Engineer: The target is an HTH asnC-type domain-containing protein, or possibly one domain of it: MGEMDATDRQLVTLLQQDSRLPNAQLAEKLNISASACWRRVKALEQTGVIKRYAAIVEPKAMGLRFEAMVHVHLTRHDASALASFISAIQSRKEVTECFATTGQADYHLRVLCRDIEAYNAFLESFLFLHPAVNSATTNVILRQIKANAPITG

The starting nanobody, numbered sequentially along its chain, is: QVQLQESGGGLVQAGGSLRLSCAASGSNLSISAMGWYRQAPGKQRELVAHSPQYTPPVYADSVKGRFTISRDNAKNTVYLQMNSLKPEDTAVYYCNAKVALGPFPFRSYWGQGTQVTVSS

Predicted structure:
């Protein structure tokens, strides 16, 4: 299958709501055969429309009670300094998301830690040490209002 | 603004010692950490030693046991005692300070650097 049709879009919607639905149940909801449903799901996976299946976990249930958005400004840097910073970010388990953006800050990190002491240690062992980092600002996340909303067309 | 001034660099024979110092000046200084970095010609700037406020100092593996970082907080000054110097320690040494802008926000400041040359 090359392009997504209306059935594929409905299938993606259902799977984003509950990916544990059995194939027969998906097929029934879409009024198609089980074999056609299976082929469509397989195609969506193979073409990369469905990137992966994963559980969404509650951080506080894992003992991670400190969450922050960290806004990082880099000094003037060459390609190797930038690559070093990105590599360091990717190796830090505390950093669950990182975005390069336009605007006032260069990089925005979502950081999860056990507590404020662990966050201070993260700062001292990473952002304080990396020579490309000019400054950073921490906005403690008080409450997550909306996350992981389904992607719809 | 914060200004950092390094001193103590120079030429020394292998096996010798040098002591670097770096004084921070400026109004309303609240320094969260100070440290030393070095850059040899054609290489990237690398950490040598870092002294945070509440955790033990961190050293690069290549200098452990030979270099010691210390601070005089009353003078906003950091020192690097460099013993058993090797030719591979030859570099420009830069002082760095992390200045607190609030409970967590910080800004990094760099000195102009001081040359250390170790001859064999």
């Amino acid at each position: 299958m090359g392009e997504m049709d209306a059935t594929d879009r409905q299938l993606v919607t259902l799977l984003q709501q509950d990916s544990r639905l059995p194939n027969a149940q998906l097929a029934e909801k879409l009024n198609i055969s089980a074999s056609a449903c299976w082929r469509r799901v397989k195609a969506l996976e193979q073409t990369g429309v469905i990137k992966r299946y994963a559980a969404i976990v509650e951080p506080k249930a894992m003992g991670l009670r400190f969450e922050a958005m960290v806004h990082v400004h880099l000094t003037r840097h060459d390609a190797s300094a930038l690559a070093s910073f990105i590599s360091a970010i990717q190796s830090r388990k505390e950093v669950t998301e990182c975005f390069a953006t336009t605007g006032q800050a260069d990089y925005h990190l979502r950081v999860l830690c056990r507590d404020i002491e662990a966050y201070n240690a993260f700062l001292e062992s990473f952002l304080f040490l990396h020579p490309a980092v000019n400054s950073a600002t921490t906005n403690v996340i008080l409450r997550q209002i909306k996350a992981n909303a389904p992607i719809t067309g | 603004q914060v200004q950092l001034q390094e001193s103590g660099g120079g030429l020394v024979q292998a096996g010798g010692s040098l002591r670097l110092s770096c004084a921070a000046s400026g109004s309303n200084l609240s320094i969260s950490a100070m440290g030393w970095y070095r850059q040899a010609p054609g290489k990237q700037r690398e950490l040598v030693a870092h002294s945070p406020q509440y955790t033990p100092p961190v050293y690069a593996d290549s200098v452990k046991g030979r270099f010691t970082i210390s601070r005089d907080n009353a003078k906003n000054t950091v020192y690097l005692q460099m013993n058993s110097l090797k030719p591979e320690d030859t570099a420009v040494y830069y002082c760095n300070a992390k200045v607190a802008l609030g409970p967590f926000p910080f800004r990094s400041y760099w000195g102009q650097g001081t040359q250390v040359t170790v001859s064999s």

Analyst: All structures and binding changes here are computed predictions, not laboratory measurements.

Engineer: The binder's F104, in CDR3, rests against the target's I116, Y119, L123 and T138. Any predicted binding penalty from F104D?

Analyst: Yes, a penalty. The variant has no reliable pose, so its contacts are unknown. A small, charged aspartate is probably a poor substitute for a ring on this largely hydrophobic patch.

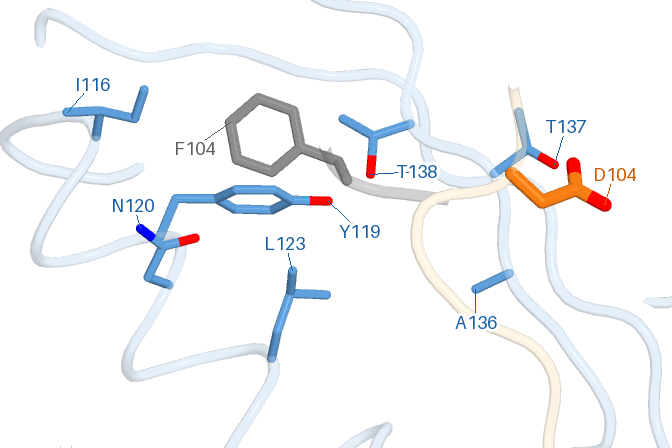
F104D, laid onto the earlier design's pose near target I116, Y119, L123 and T138, with the old side chain gray, the new one orange and target residues blue. Only one of the repeated predictions is pictured each time, with dashes for its possible hydrogen bonds; only those that persist from model to model count as bonds in the text.

Engineer: S108 in CDR3 touches the target's strand residue N134, and their backbones share a hydrogen bond. Is the S108N variant predicted to bind worse than the best design so far, still the starting one?

Analyst: Yes, worse, and its placement is uncertain. Asparagine could in principle make the same backbone bond, so I suspect its larger side chain is the difficulty.

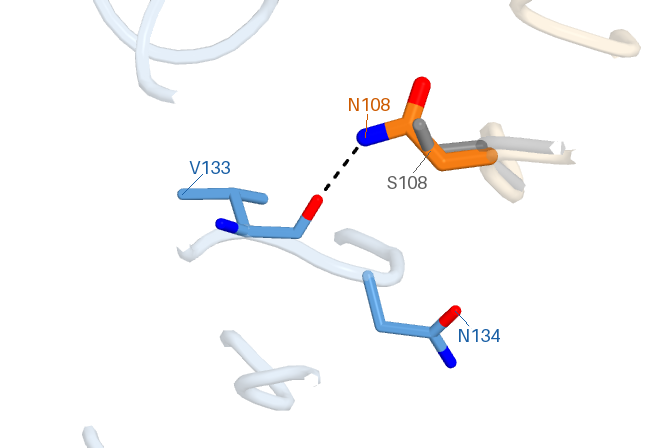
S108N beside target V133 and N134.

Engineer: A33 in CDR1 touches the target's F128. True or false: A33L weakens predicted binding.

Analyst: True, it weakens, and no dependable pose emerges. Several binder residues already surround F128, so there may be room for a methyl group but not for leucine.

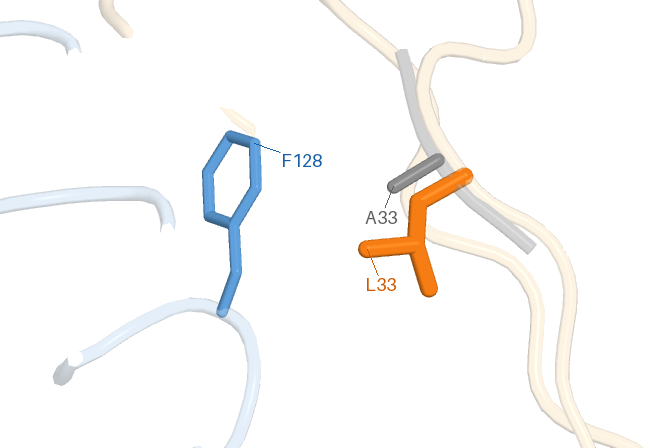
A33L beside target F128.

Engineer: F106 in CDR3 contacts the target's L127, F128, V133, S135 and A136, with a backbone hydrogen bond to A136. Does F106V carry a predicted penalty?

Analyst: It does, and the complex cannot be modelled with confidence. Valine is hydrophobic too, but probably too short to span this site between helix and strand.

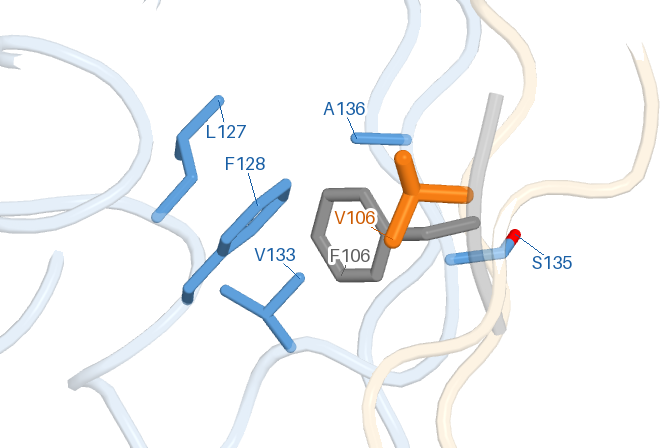
F106V among target L127, F128, V133, S135 and A136.

Engineer: P52 in CDR2 lies against the target's helical E124. Is the P52A variant expected to bind worse than the best design so far?

Analyst: No, it's predicted to be far better, and the edit is carried forward. Alanine still touches E124, while the binder's Q53 and Y54 gain backbone hydrogen bonds to that residue and Y54 meets the target's N120. Removing proline's constraint plausibly lets the loop settle against the helix.

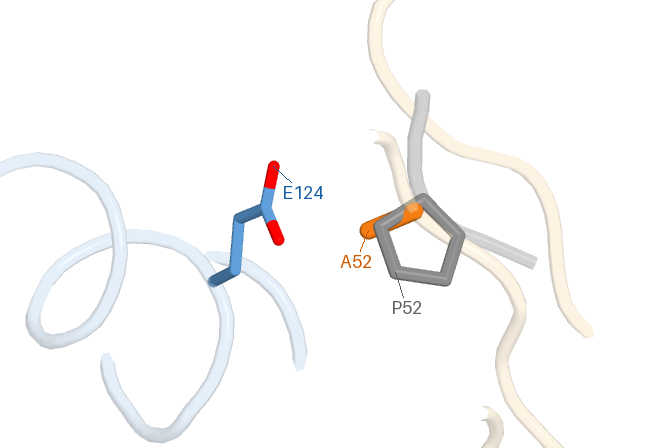
P52A beside target E124.

Engineer: K98 in CDR3 leans on the target's F128 and hydrogen-bonds to its backbone. True or false: adding K98F weakens predicted binding.

Analyst: False; it barely shifts, and lysine stays. The ring touches the target's F128 and V133, and the binder's H50 gains a bond to the F128 backbone. However, the binder's Y37 loses its bond there, V58 leaves target L129, and F104 leaves target I116. Gains and losses may cancel.

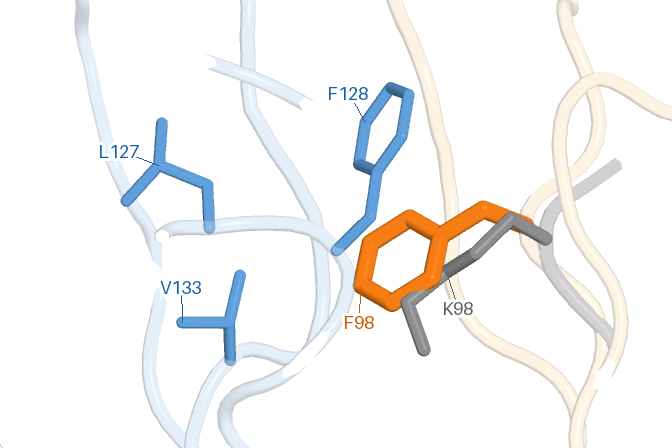
K98F near target L127, F128 and V133.

Engineer: Back to the binder's S108, paired with the target's N134. Any predicted penalty from S108H?

Analyst: Yes, a large one, with no trustworthy pose. Both asparagine and the bulkier histidine fare worse than serine, which suggests space is tight where the backbones pair.

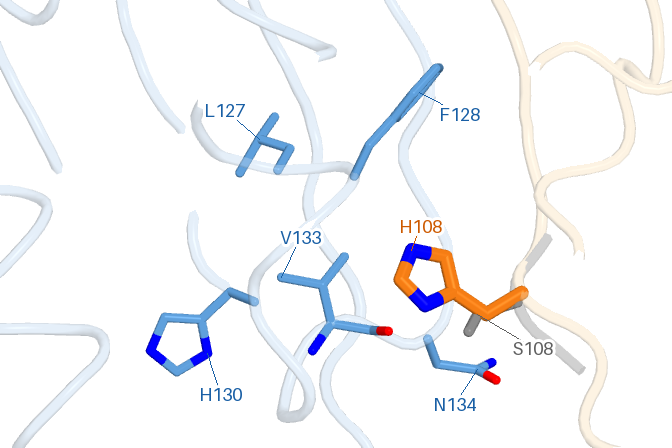
S108H near target F128, H130, V133 and N134.

Engineer: The binder's F106 reaches from the target's L127 and F128 across to V133, S135 and A136. Is the F106I variant predicted to bind worse than the best design so far?

Analyst: Yes, worse. Isoleucine keeps the backbone bond to A136 but otherwise touches only F128. The binder's Y37 also loses its bond to the F128 backbone, and F104 loses target Y119. As with valine, hydrophobicity seems insufficient without the ring's breadth.

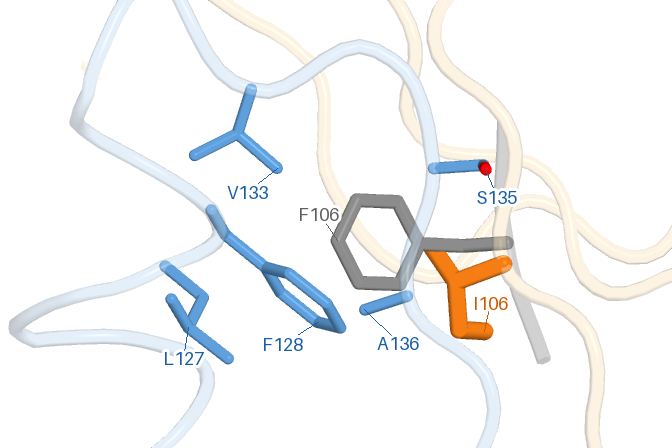
F106I among target L127, F128, V133, S135 and A136.

Engineer: The binder's K98 still has its contact and hydrogen bond with the target's F128. True or false: K98I makes a weaker binder in the predictions.

Analyst: False, it makes a stronger one, and joins P52A in the best design so far. Isoleucine touches F128 without the hydrogen bond. The binder's Y37 also loses its bond to F128, and H50 its contact there, so the contacts alone don't explain the gain. Perhaps a compact hydrophobic group suits this spot better than a charge or phenylalanine's bulk.

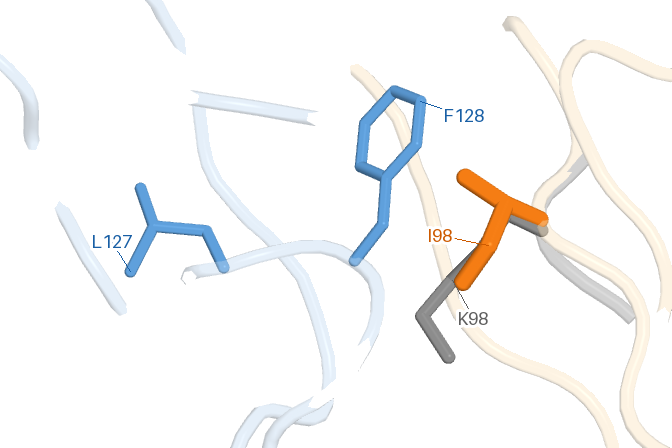
K98I near target L127 and F128.

Engineer: What about F106E, replacing the binder's ring that lies among the target's L127, F128 and V133? Any predicted penalty?

Analyst: Yes, a large one, and the variant finds no convincing pose. Glutamate would give up the ring's packing and put a negative charge among hydrophobic side chains, where it would probably be costly to shield from water.

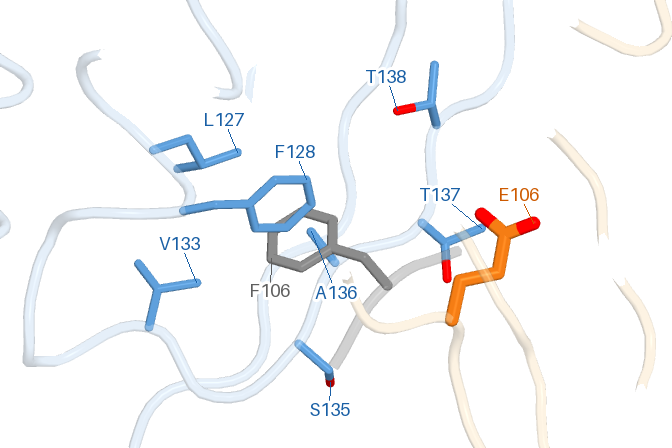
F106E near target L127, F128, V133 and A136.

Engineer: P105 in CDR3 sits against the target's strand residue T137. Is the P105T variant expected to bind worse than the best design so far?

Analyst: No, it's predicted to be better, so this edit is kept too. Threonine hydrogen-bonds to T137, and the binder's F104 gains a backbone hydrogen bond with target T138. Trading proline for a small polar residue appears to extend CDR3's pairing along the strand.

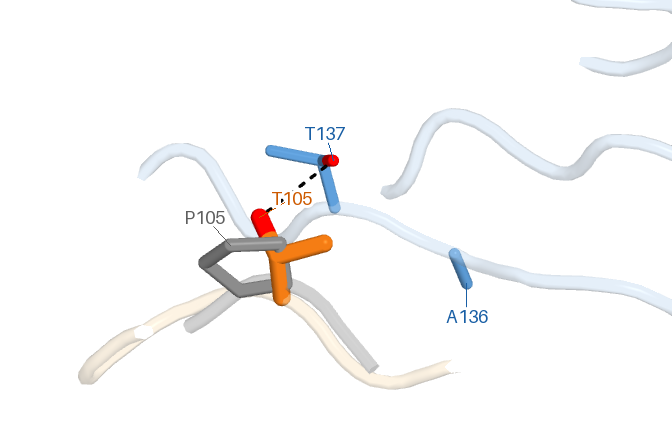
P105T beside target A136 and T137.

Engineer: R107 in CDR3 touches the target's S135. True or false: R107Q weakens predicted binding.

Analyst: False; it hardly moves, and arginine stays. Glutamine makes the same contact with S135, so the positive charge seems to contribute little.

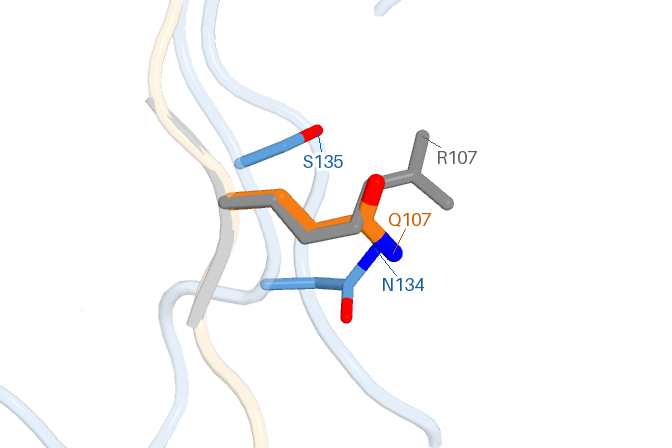
R107Q beside target N134 and S135.

Engineer: F106R puts arginine in place of the binder's ring at the target's L127, F128, V133, S135 and A136. Any predicted penalty?

Analyst: Yes, a penalty. Arginine keeps the A136 backbone bond and touches target L123 and F128, but loses the other packing. The binder's L47 gains target L129 and S108 gains F128, while S32 and A33 lose F128, and T55 loses its backbone bond to target E124. Like the other replacements, arginine apparently cannot fill the site as phenylalanine does.

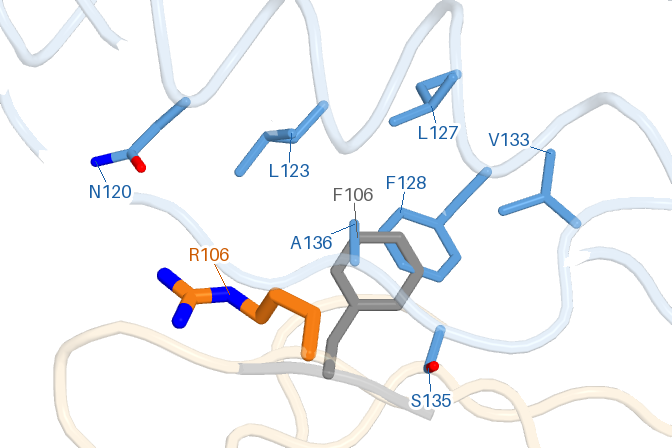
F106R near target L123, L127, F128, V133 and A136.

Engineer: T55 in CDR2 touches the target's A121 and hydrogen-bonds to E124 through both backbone and side chain. Is the T55I variant predicted to bind worse than the best design so far?

Analyst: No, they're comparable, and threonine stays. Isoleucine loses the side-chain bond, keeps the backbone one, and contacts target A121, E124 and S125. The binder's Y54 also reaches A121. The extra packing may offset the missing hydroxyl.

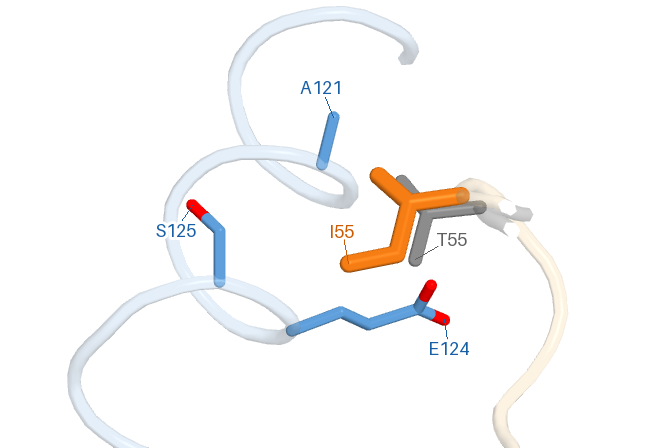
T55I beside target A121, E124 and S125.

Engineer: S32 in CDR1 touches the target's F128. True or false: S32G weakens predicted binding.

Analyst: False; there's little change, and the edit isn't kept. Glycine makes no lasting contact with the target, and the binder's F104 loses target V140. Both contacts seem peripheral.

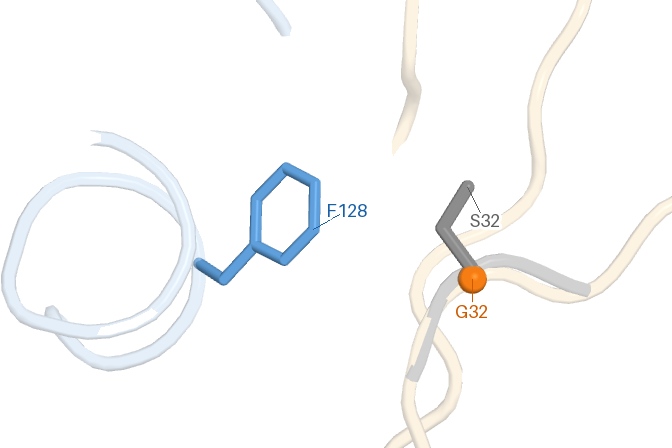
S32G near target F128.

Engineer: The binder's T105 hydrogen-bonds to the target's T137. Any predicted penalty from T105N?

Analyst: None, and no bonus either, so threonine stays. Asparagine touches T137 and bonds to the backbone of target T138. The binder's F104 trades its T138 backbone bond and V140 contact for target I116, Y119 and L123. The two arrangements appear to serve about equally well.

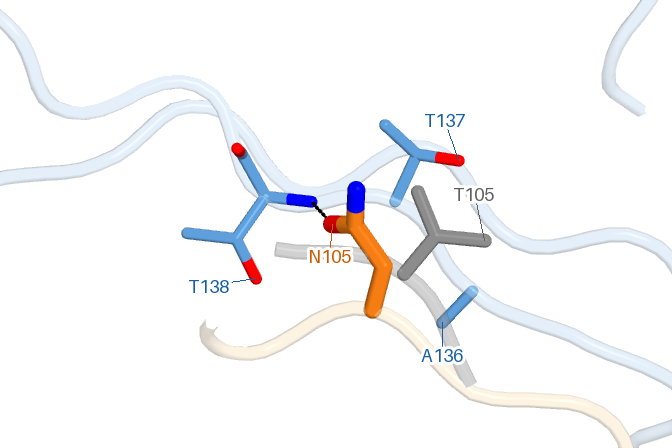
T105N beside target A136, T137 and T138.

Engineer: Which design comes out best overall?

Analyst: The one carrying P52A, K98I and P105T. It is predicted to bind far better than the starting design, with a confidently modelled interface.

Its sequence is: QVQLQESGGGLVQAGGSLRLSCAASGSNLSISAMGWYRQAPGKQRELVAHSAQYTPPVYADSVKGRFTISRDNAKNTVYLQMNSLKPEDTAVYYCNAIVALGPFTFRSYWGQGTQVTVSS

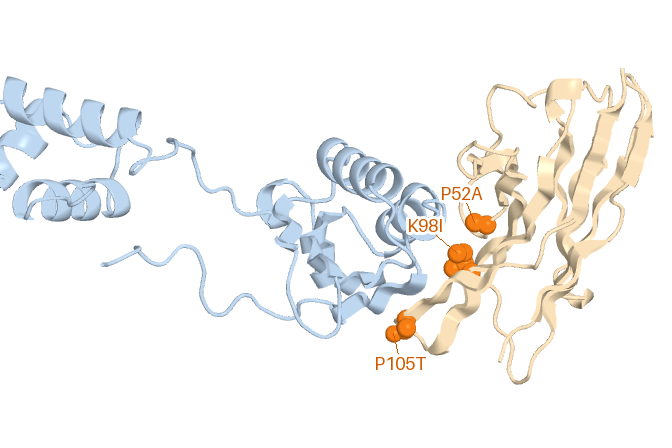
The whole final complex, with the target pale blue, the binder pale orange and the side chains changed by P52A, K98I and P105T as orange spheres.

Engineer: So what does this target want from a binder?

Analyst: The predictions favor a CDR3 that pairs with the target's N134 to T138 strand, through the backbones of binder residues 104, 106 and 108. They favor phenylalanine at 106, against the target's L127, F128 and V133, and a compact hydrophobic isoleucine at 98, against F128. Binder position 104 prefers phenylalanine to aspartate, while 105 suits a small polar residue such as threonine or asparagine.

In CDR2, they favor alanine at 52, with the backbone of residues 53 to 55 bonding to the target's E124. The binder's framework residues Y37, Q44 and W110 add contacts around target L129, P131 and S80, though their importance is untested. Binder positions 32, 55 and 107 each tolerate the one replacement tried.

The predictions argue against proline at binder positions 52 and 105, larger side chains at 33 and 108, a negative charge at 104, and smaller or charged replacements for the ring at 106.